# Designing a minibinder against a DUF1934 protein

The target was a DUF1934 domain-containing protein from Proteocatella, and the sequence used may represent one domain of it.

Target sequence: MKEIVIKIKTVQYDNATKMSDVIELTTEAKYFKKNSSHYLIYEESELSGLEDTTTKIKMTGSKVELKRIGKHDSEMVFEKDRRFESLMTTPMGNIPLEILTNRISFSQQDEPFNLDLEVEYSISLKGLFQGKNVMKIEVI

The site lay mostly on β-strands, along with a loop running from Ser45 to Leu47. The starting binder, 94 residues long, paired its first strand with the target's Val22, Glu24 and Thr26 and set its second and third helices on either side.

Starting binder: MKIEILKRSFPVPKEDVPEFIKKVIEIFSEYGIKDYKIEEVPEDEDISKFYKDDSKYARIRFTFDVDEDKTSAVALAIKLIKSLLLQLNLKKLK

Here is the predicted structure of the unmutated complex.
């Protein structure tokens, strides 16, 4: 298990309001390989609205699975041209979550150590939000 | 040691930028937020892919080097900045 520093960039665009938010957070993470999968684990922050939450990302070939565990449980699966459906738990109840993945790019190199992940997707939270997101993760 | 550096940016109508920055600095002062930077930056290339007409807006970026004991204050300040932006947008819808 390797301890690294990552920069997480999230771009969010709201289809309805046309407002856009660009967020970059630099934080510590743990990385390891198991079988043919790559794993990234980091603690979320109150600055991202996800206090007391651990994020685990599993990258296998062209598939990316993101799981949040703790105060803000959720799961998202990214796979090109796949519509992923789930529920997001909120104080107001379970809200249908839909993700359509447009693009995934992942690379990892051992020497020198490097890791780059990019996921572009559409997201819908029924009745609350519909928009486009890009998530980029790189090692510092 | 936990490393937390936050950069966050929003689109602000160009005519409102001077008043927006003034009010943000007042908010930061009131809440004891000292270690920050505010700058106008080029539009994000990923945002530009989603739509092309951004001539009316400037992208204003905030950078925070966040100590553990100031995380909640910065989080609150961001909420206040978003509320201010919402107020500015509501004026323009009328």
């Amino acid at each position: 298990m390797k301890e690294i520093v990552i920069k997480i960039k999230t771009v969010q665009y709201d289809n309805a309001t046309k407002m856009s938010d660009v967020i970059e957070l630099t934080t510590e993470a743990k990385y390891f390989k198991k079988n043919s999968s790559h794993y990234l684990i980091y603690e979320e922050s109150e600055l991202s609205g996800l206090e007391d939450t651990t994020t685990k990302i599993k990258m296998t070939g062209s598939k990316v699975e993101l799981k949040r565990i703790g105060k803000h449980d959720s799961e998202m699966v990214f796979e090109k041209d796949r519509r992923f459906e789930s529920l997001m738990t909120t104080p107001m109840g379970n809200i249908p979550l839909e993700i359509l993945t447009n693009r995934i790019s992942f690379s990892q190199q051992d020497e020198p150590f490097n890791l780059d992940l990019e996921v572009e997707y559409s997201i819908s939270l029924k009745g609350l939000f519909q928009g486009k997101n890009v998530m980029k993760i790189e090692v510092i | 040691m936990k490393i937390e550096i936050l950069k966050r940016s929003f689109p602000v109508p160009k005519e409102d930028v001077p008043e927006f920055i003034k009010k943000v600095i007042e908010i930061f002062s009131e809440y004891g937020i000292k270690d920050y930077k505010i700058e106008e930056v080029p539009e994000d290339e990923d945002i530009s892919k989603f739509y092309k007409d951004d001539s009316k807006y400037a992208r204003i970026r905030f950078t925070f080097d966040v100590d553990e004991d100031k995380t909640s204050a910065v989080a609150l300040a961001i909420k206040l900045i978003k509320s201010l932006l919402l107020q500015l947008n509501l004026k323009k819808l009328k």

All structures and outcomes here were predicted by a model, and none was verified by measurement. Each mutant was compared with the working design, the best one up to that point.

## The first strand and its flanking helices

The first mutant carried arginine in place of Lys2 and threonine in place of Ile5, and its predicted binding worsened. Position 2 only grazed the target with either side chain. Ile5 had shared a backbone hydrogen bond with the target's Thr26, which Thr5 did not keep, so looser strand pairing was a plausible cause.

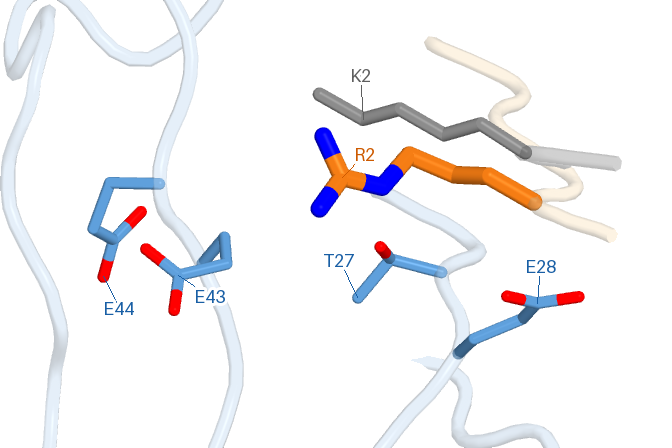
Arginine in place of Lys2 near the target's Thr27, Glu28 and Glu43, with the old side chain gray, the new one orange and target residues blue. Each close-up shows one of several predicted models, with close polar atoms joined by dashes; a bond that most other predictions lack is treated as absent in the text.

When methionine was introduced in place of Glu4 and histidine in place of Phe50, modelled binding declined. Met4 traded a hydrogen bond to the target's Ser45 for packing on Val5, Thr26 and Thr27 and a backbone bond to Thr26. The smaller, more polar His50 gave up the phenylalanine's packing on the target's Tyr13, Lys132 and Val134, which may have outweighed those gains.

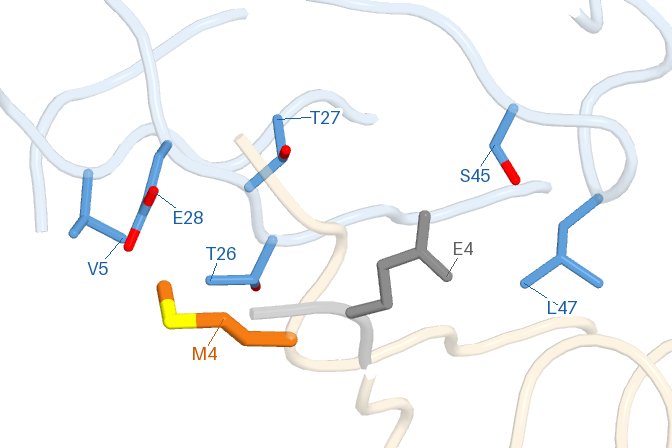
Methionine in place of Glu4, with the target's Val5, Thr26, Thr27 and Ser45.

With methionine in place of Arg8 and lysine in place of Ser72, the binder was predicted to bind about as before. Met8 still lay against the target's Ile23 but could form no salt bridge with Asp21, and Lys72 lost the serine's hydrogen bond to the target's Glu46. Neither polar contact appeared essential, and the starting design was kept.

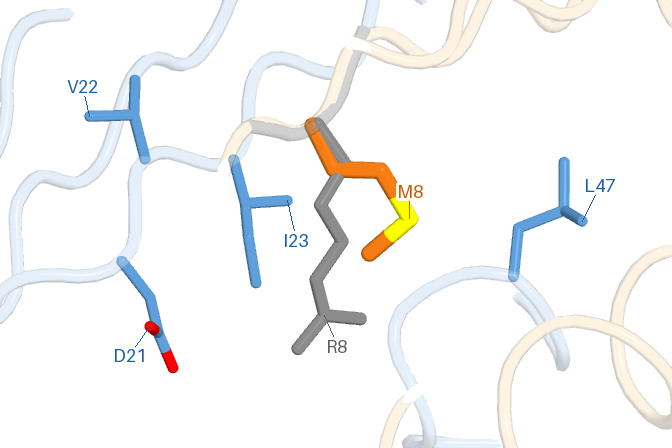
Methionine in place of Arg8, beside the target's Asp21 and Ile23.

Alanine in place of both Arg8 and Asp46 came next, and computed binding improved. Ala8 made little contact, while the binder's Lys82 took over the salt bridge to the target's Asp21. Ala46 kept its packing on the target's Val134 and lost salt bridges to Lys9 and Lys136, but it also removed a negative charge from beside Glu118. Relief of that repulsion may have helped, although neither substitution was tested alone. This mutant became the working design.

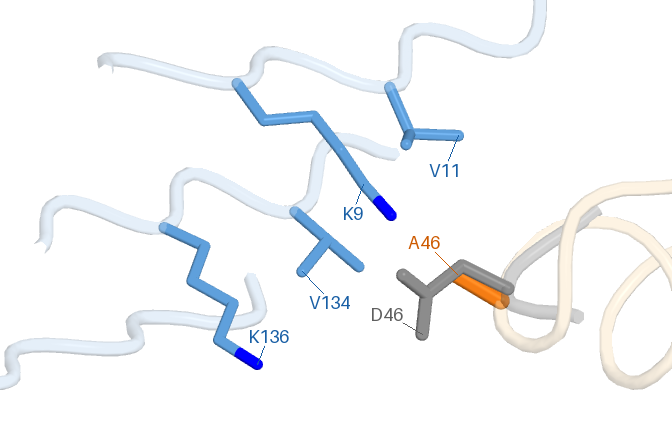
Alanine in place of Asp46, with the target's Lys9, Val11, Val134 and Lys136.

## Around the target's Ser20 and Leu47

When histidine was put in place of Arg59 and tyrosine in place of Ala75, predicted binding fell. Arg59 had hydrogen-bonded to both the backbone and the side chain of the target's Ser20, whereas the shorter histidine made no lasting contact. Tyr75 rested on the target's Leu47, where the alanine had rested on Glu46. The binder's Ile47 and Tyr51 also lost their packing.

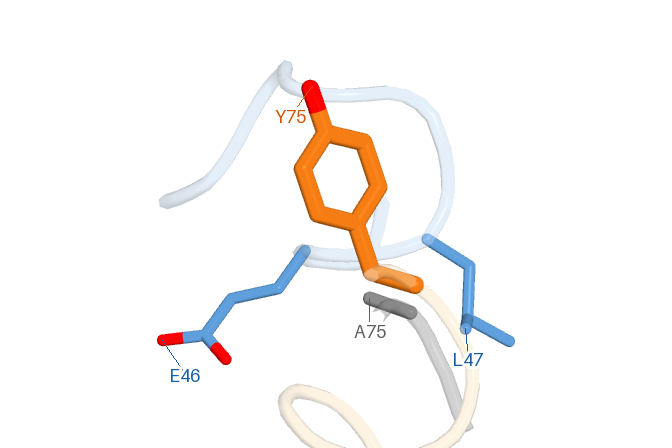
Tyrosine in place of Ala75, by the target's Glu46 and Leu47.

With leucine in place of Ala8 and lysine in place of Arg59, the binder was expected to bind far more loosely. Leu8 added packing on the target's Ile23, but Lys59 merely brushed Val22 and lost the bonds to Ser20. Since lysine kept the charge, the result suggested that arginine's longer reach and branched hydrogen-bonding group mattered, though the leucine may have contributed.

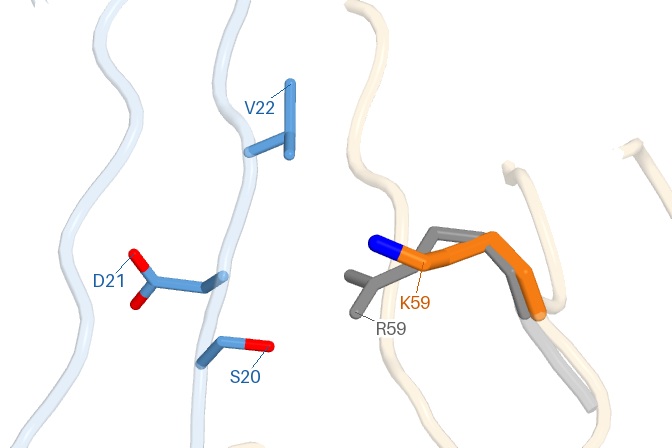
Lysine in place of Arg59, near the target's Ser20 and Val22.

The next mutant had proline in place of Leu6 and phenylalanine in place of Val74, and modelled binding worsened sharply. The leucine's packing on the target's Leu25 and the valine's on Leu47 were both lost. Proline lacks an amide hydrogen and suits a β-strand poorly, and the phenyl ring was perhaps too bulky for the valine's place.

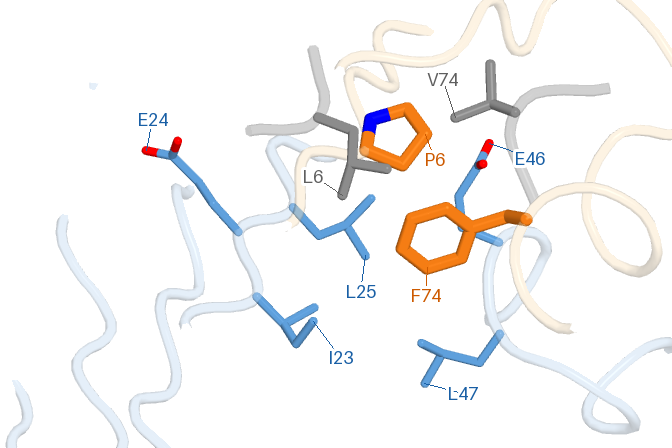
Proline in place of Leu6 and phenylalanine in place of Val74, with the target's Leu25 and Leu47.

## The surface around the target's Tyr13

When tryptophan was introduced in place of Phe50 and lysine in place of Ser72, predicted binding improved. Phe50 had covered the target's Tyr13 and Lys132. The larger indole also reached Val11, Asn133 and Val134, and both packed on and hydrogen-bonded to Glu120. Lys72 lay against the target's Glu46, replacing the serine's hydrogen bond. Because Lys72 had already appeared in a neutral mutant, tryptophan was the likelier source of the gain. Both were carried forward.

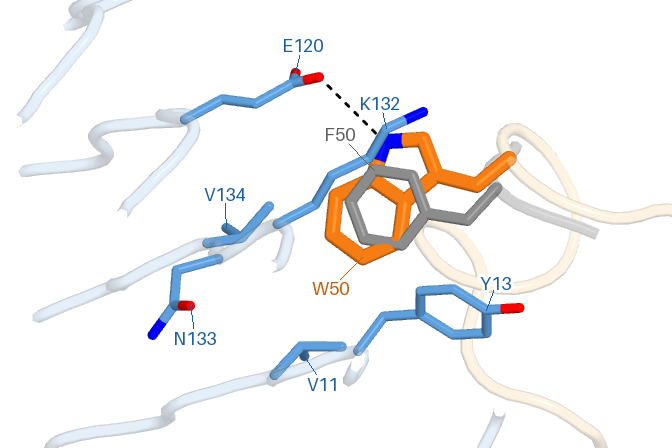
Tryptophan in place of Phe50, among the target's Val11, Tyr13, Glu120, Lys132, Asn133 and Val134.

Once aspartate stood in place of Tyr51 and methionine in place of Thr71, the binder was predicted to bind much more weakly. Asp51 left the target's Tyr13 to pack on Met19 and hydrogen-bond to Ser20. Met71 kept contact with the target's Leu47 and added Ser45. These new contacts apparently did not repay the loss of aromatic packing and of the salt bridge from the binder's Asp44 to the target's Lys9.

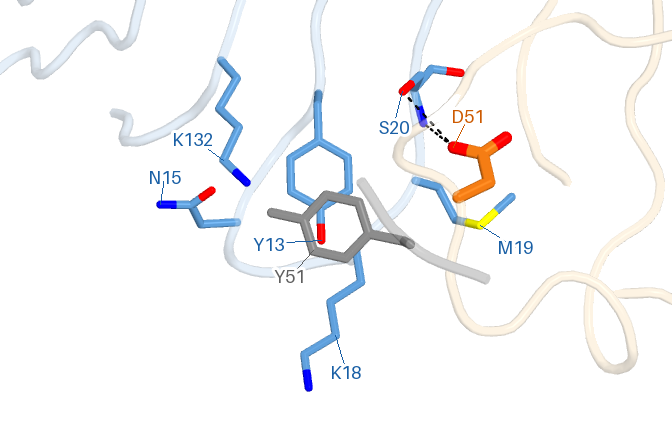
Aspartate in place of Tyr51, with the target's Tyr13, Met19 and Ser20.

Threonine in place of Ile5 was then combined with aspartate in place of Tyr51, and computed binding dropped steeply. Thr5 again lost the backbone bond to the target's Thr26, and Asp51 again exchanged Tyr13 for Ser20. The repetition suggested that both positions preferred their larger, less polar residues, without showing which mattered more.

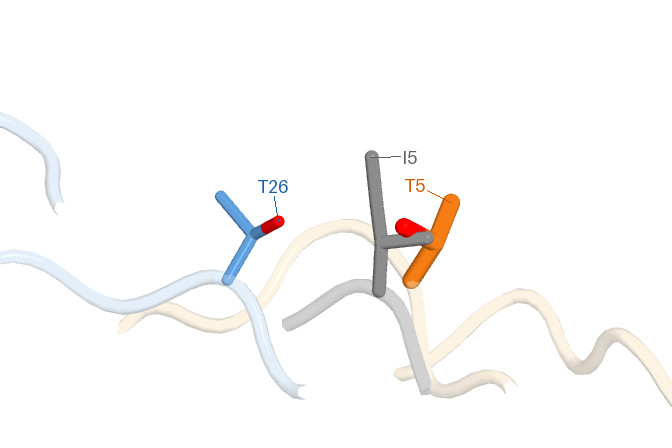
Threonine in place of Ile5, opposite the target's Thr26.

## Along the first strand

When arginine was placed at both Lys2 and Ala8, predicted binding declined greatly. Lys2 had been hydrogen-bonding to the target's Thr27 and the backbone of Glu43, which Arg2 only skimmed. Arg8 regained the salt bridge to the target's Asp21, packed on Ile23 and bonded to the backbone of Leu47, but the binder's Trp50 lost its bond to the target's Glu120.

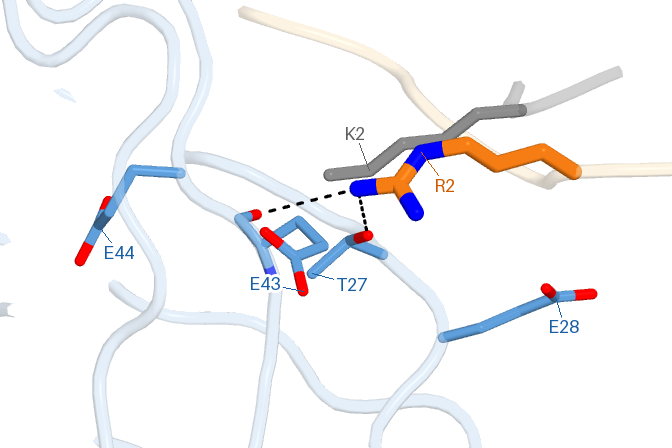
Arginine in place of Lys2, near the target's Thr27, Glu28 and Glu43.

With arginine in place of Ala8 and isoleucine in place of Lys37, the binder was modelled as binding more loosely. Position 37 made no steady contact with either residue. Arg8 formed the same contacts as in the previous mutant, while the binder's Lys82 lost the target's Asp21 and the binder's Arg59 lost the backbone of Ser20. A long cation here may simply have displaced useful neighbours.

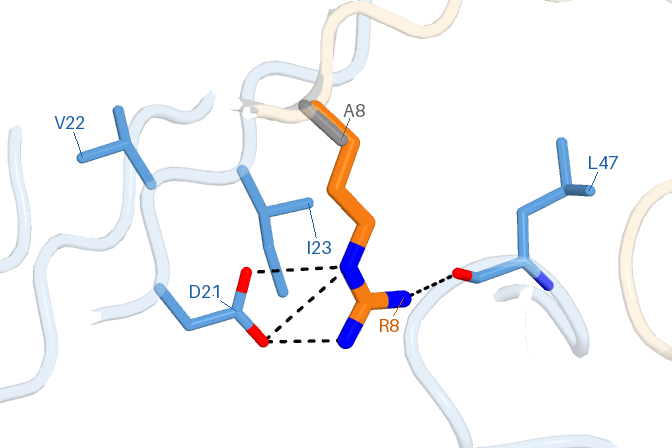
Arginine in place of Ala8, with the target's Asp21, Ile23 and Leu47.

Another mutant carried arginine in place of Lys2 and tyrosine in place of Glu4, and predicted binding strengthened. Glu4 had touched the target's Leu25, Ser45 and Leu47. Tyr4 instead lay across Val5, Thr26, Thr27 and Glu28, hydrogen-bonding to Glu28 and pairing its backbone with Thr26. Arg2 released the target's Glu43 and made backbone bonds to Thr27 and Glu28, in effect lengthening the strand pairing. It had not done so beside Glu4, so the substitutions may have cooperated. Both entered the working design.

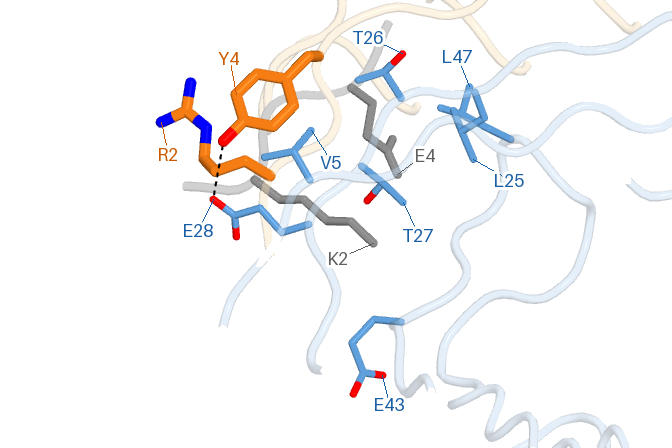
Tyrosine in place of Glu4 and arginine in place of Lys2, along the target's Val5, Thr26, Thr27 and Glu28.

When leucine was introduced in place of Ile3 and histidine in place of Tyr4, computed binding held about steady. Leu3 left the target's Leu25 and Leu47, and His4 abandoned the tyrosine's contacts to pack on Leu47. The contacts did not explain why so much was lost at so little cost. The working design was unchanged.

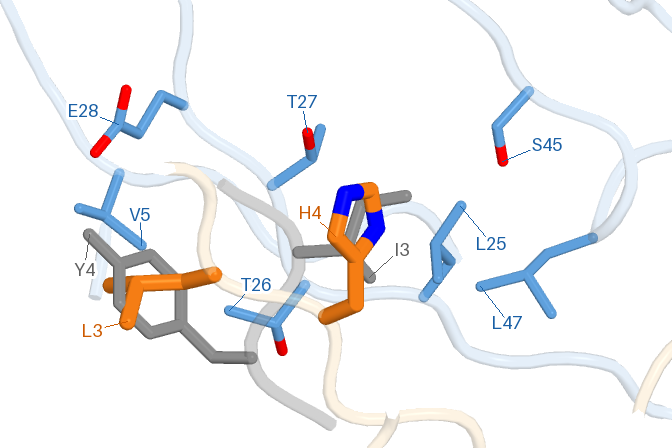
Histidine in place of Tyr4 and leucine in place of Ile3, with the target's Leu25, Thr26, Glu28 and Leu47.

With isoleucine in place of Phe10 and glutamine in place of Asn89, the binder was expected to bind less tightly. The phenyl ring had lain against the target's Asp21, which the shorter isoleucine scarcely reached. Position 89 only grazed the target's Met19 in either form, making the lost ring the likelier cause.

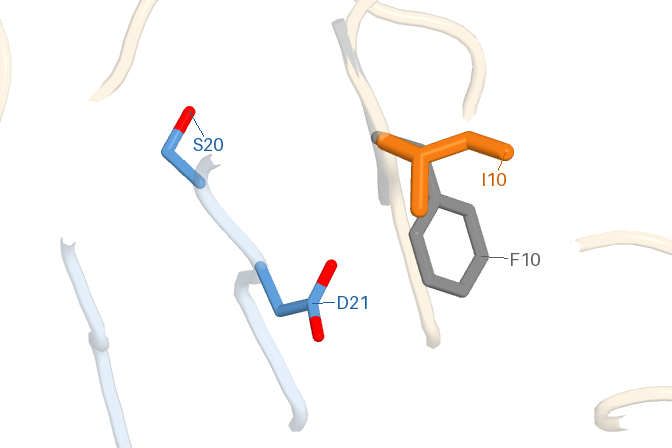
Isoleucine in place of Phe10, beside the target's Ser20 and Asp21.

## The Asp44 loop and the central strand pairing

Leucine in place of Ile3 was next paired with asparagine in place of Asp44, and modelled binding worsened. Leu3 again left the target's Leu25 and Leu47. Asn44 kept the packing on the target's Val11 and Val22 but, being neutral, lost the salt bridge to Lys9. The binder's Lys49 and Trp50 also lost their polar links to the target's Glu120. As Leu3 had been tolerated beside His4, the missing charge was the stronger suspect.

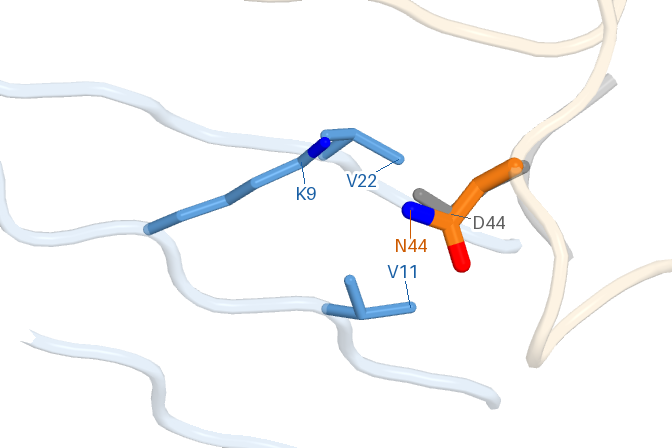
Asparagine in place of Asp44, with the target's Lys9, Val11 and Val22.

When leucine was put in place of Lys7 and proline in place of Phe10, predicted binding fell drastically. The binder shifted on the target. Leu7 lost the backbone bond to the target's Glu24, and Pro10 moved from Asp21 to Met19. The backbone bonds to the target's Val22 and Thr26 disappeared as well, consistent with proline disrupting the strand, though the leucine's part was unresolved.

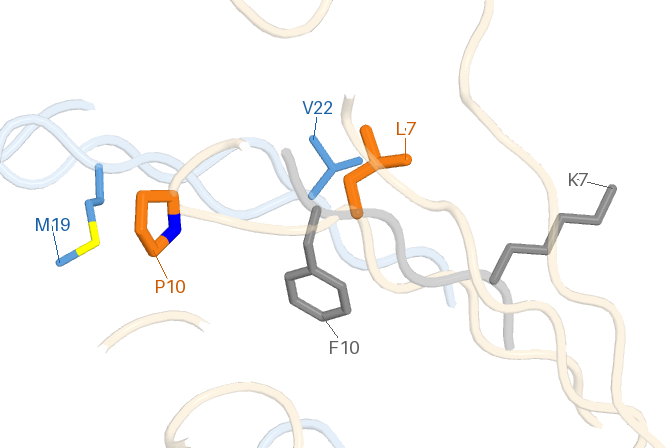
Leucine in place of Lys7 and proline in place of Phe10, with the target's Met19 and Val22 and the old binder laid onto the new pose.

With leucine in place of Ala46 and methionine in place of Ala75, the binder was computed to bind more loosely. Met75 touched the target's Glu46 and Leu47 just as alanine had. Leu46 gained no real packing, and the nearby Asp44 of the binder lost the target's Lys9 and Val11, perhaps through crowding.

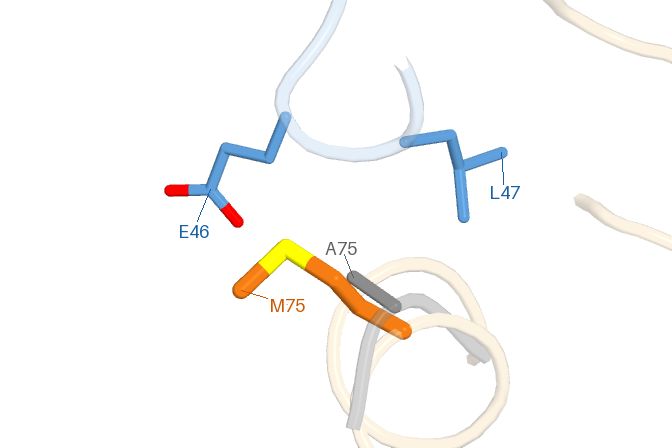
Methionine in place of Ala75, against the target's Glu46 and Leu47.

## The interface as a whole

The best design overall carried Arg2, Tyr4, Ala8, Ala46, Trp50 and Lys72. It was predicted to bind far better than the starting binder, with a confidently modelled interface.

Final binder: MRIYILKASFPVPKEDVPEFIKKVIEIFSEYGIKDYKIEEVPEDEAISKWYKDDSKYARIRFTFDVDEDKTKAVALAIKLIKSLLLQLNLKKLK

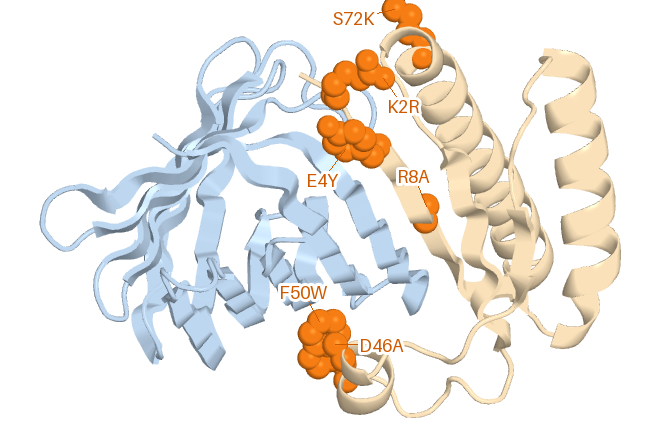
The final complex, with the target pale blue, the binder pale orange and side chains that differ from the start shown as orange spheres.

The predictions favored a regular binder strand whose positions 5, 7 and 9 paired with the target's Thr26, Glu24 and Val22. Isoleucine suited position 5, leucine position 6 and phenylalanine position 10. Arg2 with Tyr4 extended the pairing to the target's Glu28, although histidine at 4 was tolerated alongside Leu3.

Beside the strand, they favored large aromatic side chains, tryptophan at 50 and tyrosine at 51, over the target's Tyr13 and its neighbours. Arginine at 59 served the target's Ser20, aspartate at 44 its Lys9, and lysine at 82 its Asp21. Alanine suited positions 8 and 46, and the compact Val74 and Ala75 fitted against the target's Leu47.

The mutants predicted to bind worse warned against proline in the strand, threonine at 5, smaller polar residues at 50 and 51, shorter side chains at 59, and added bulk at 8, 46, 74 or 75. Since substitutions always came in pairs, each of these preferences remained an inference.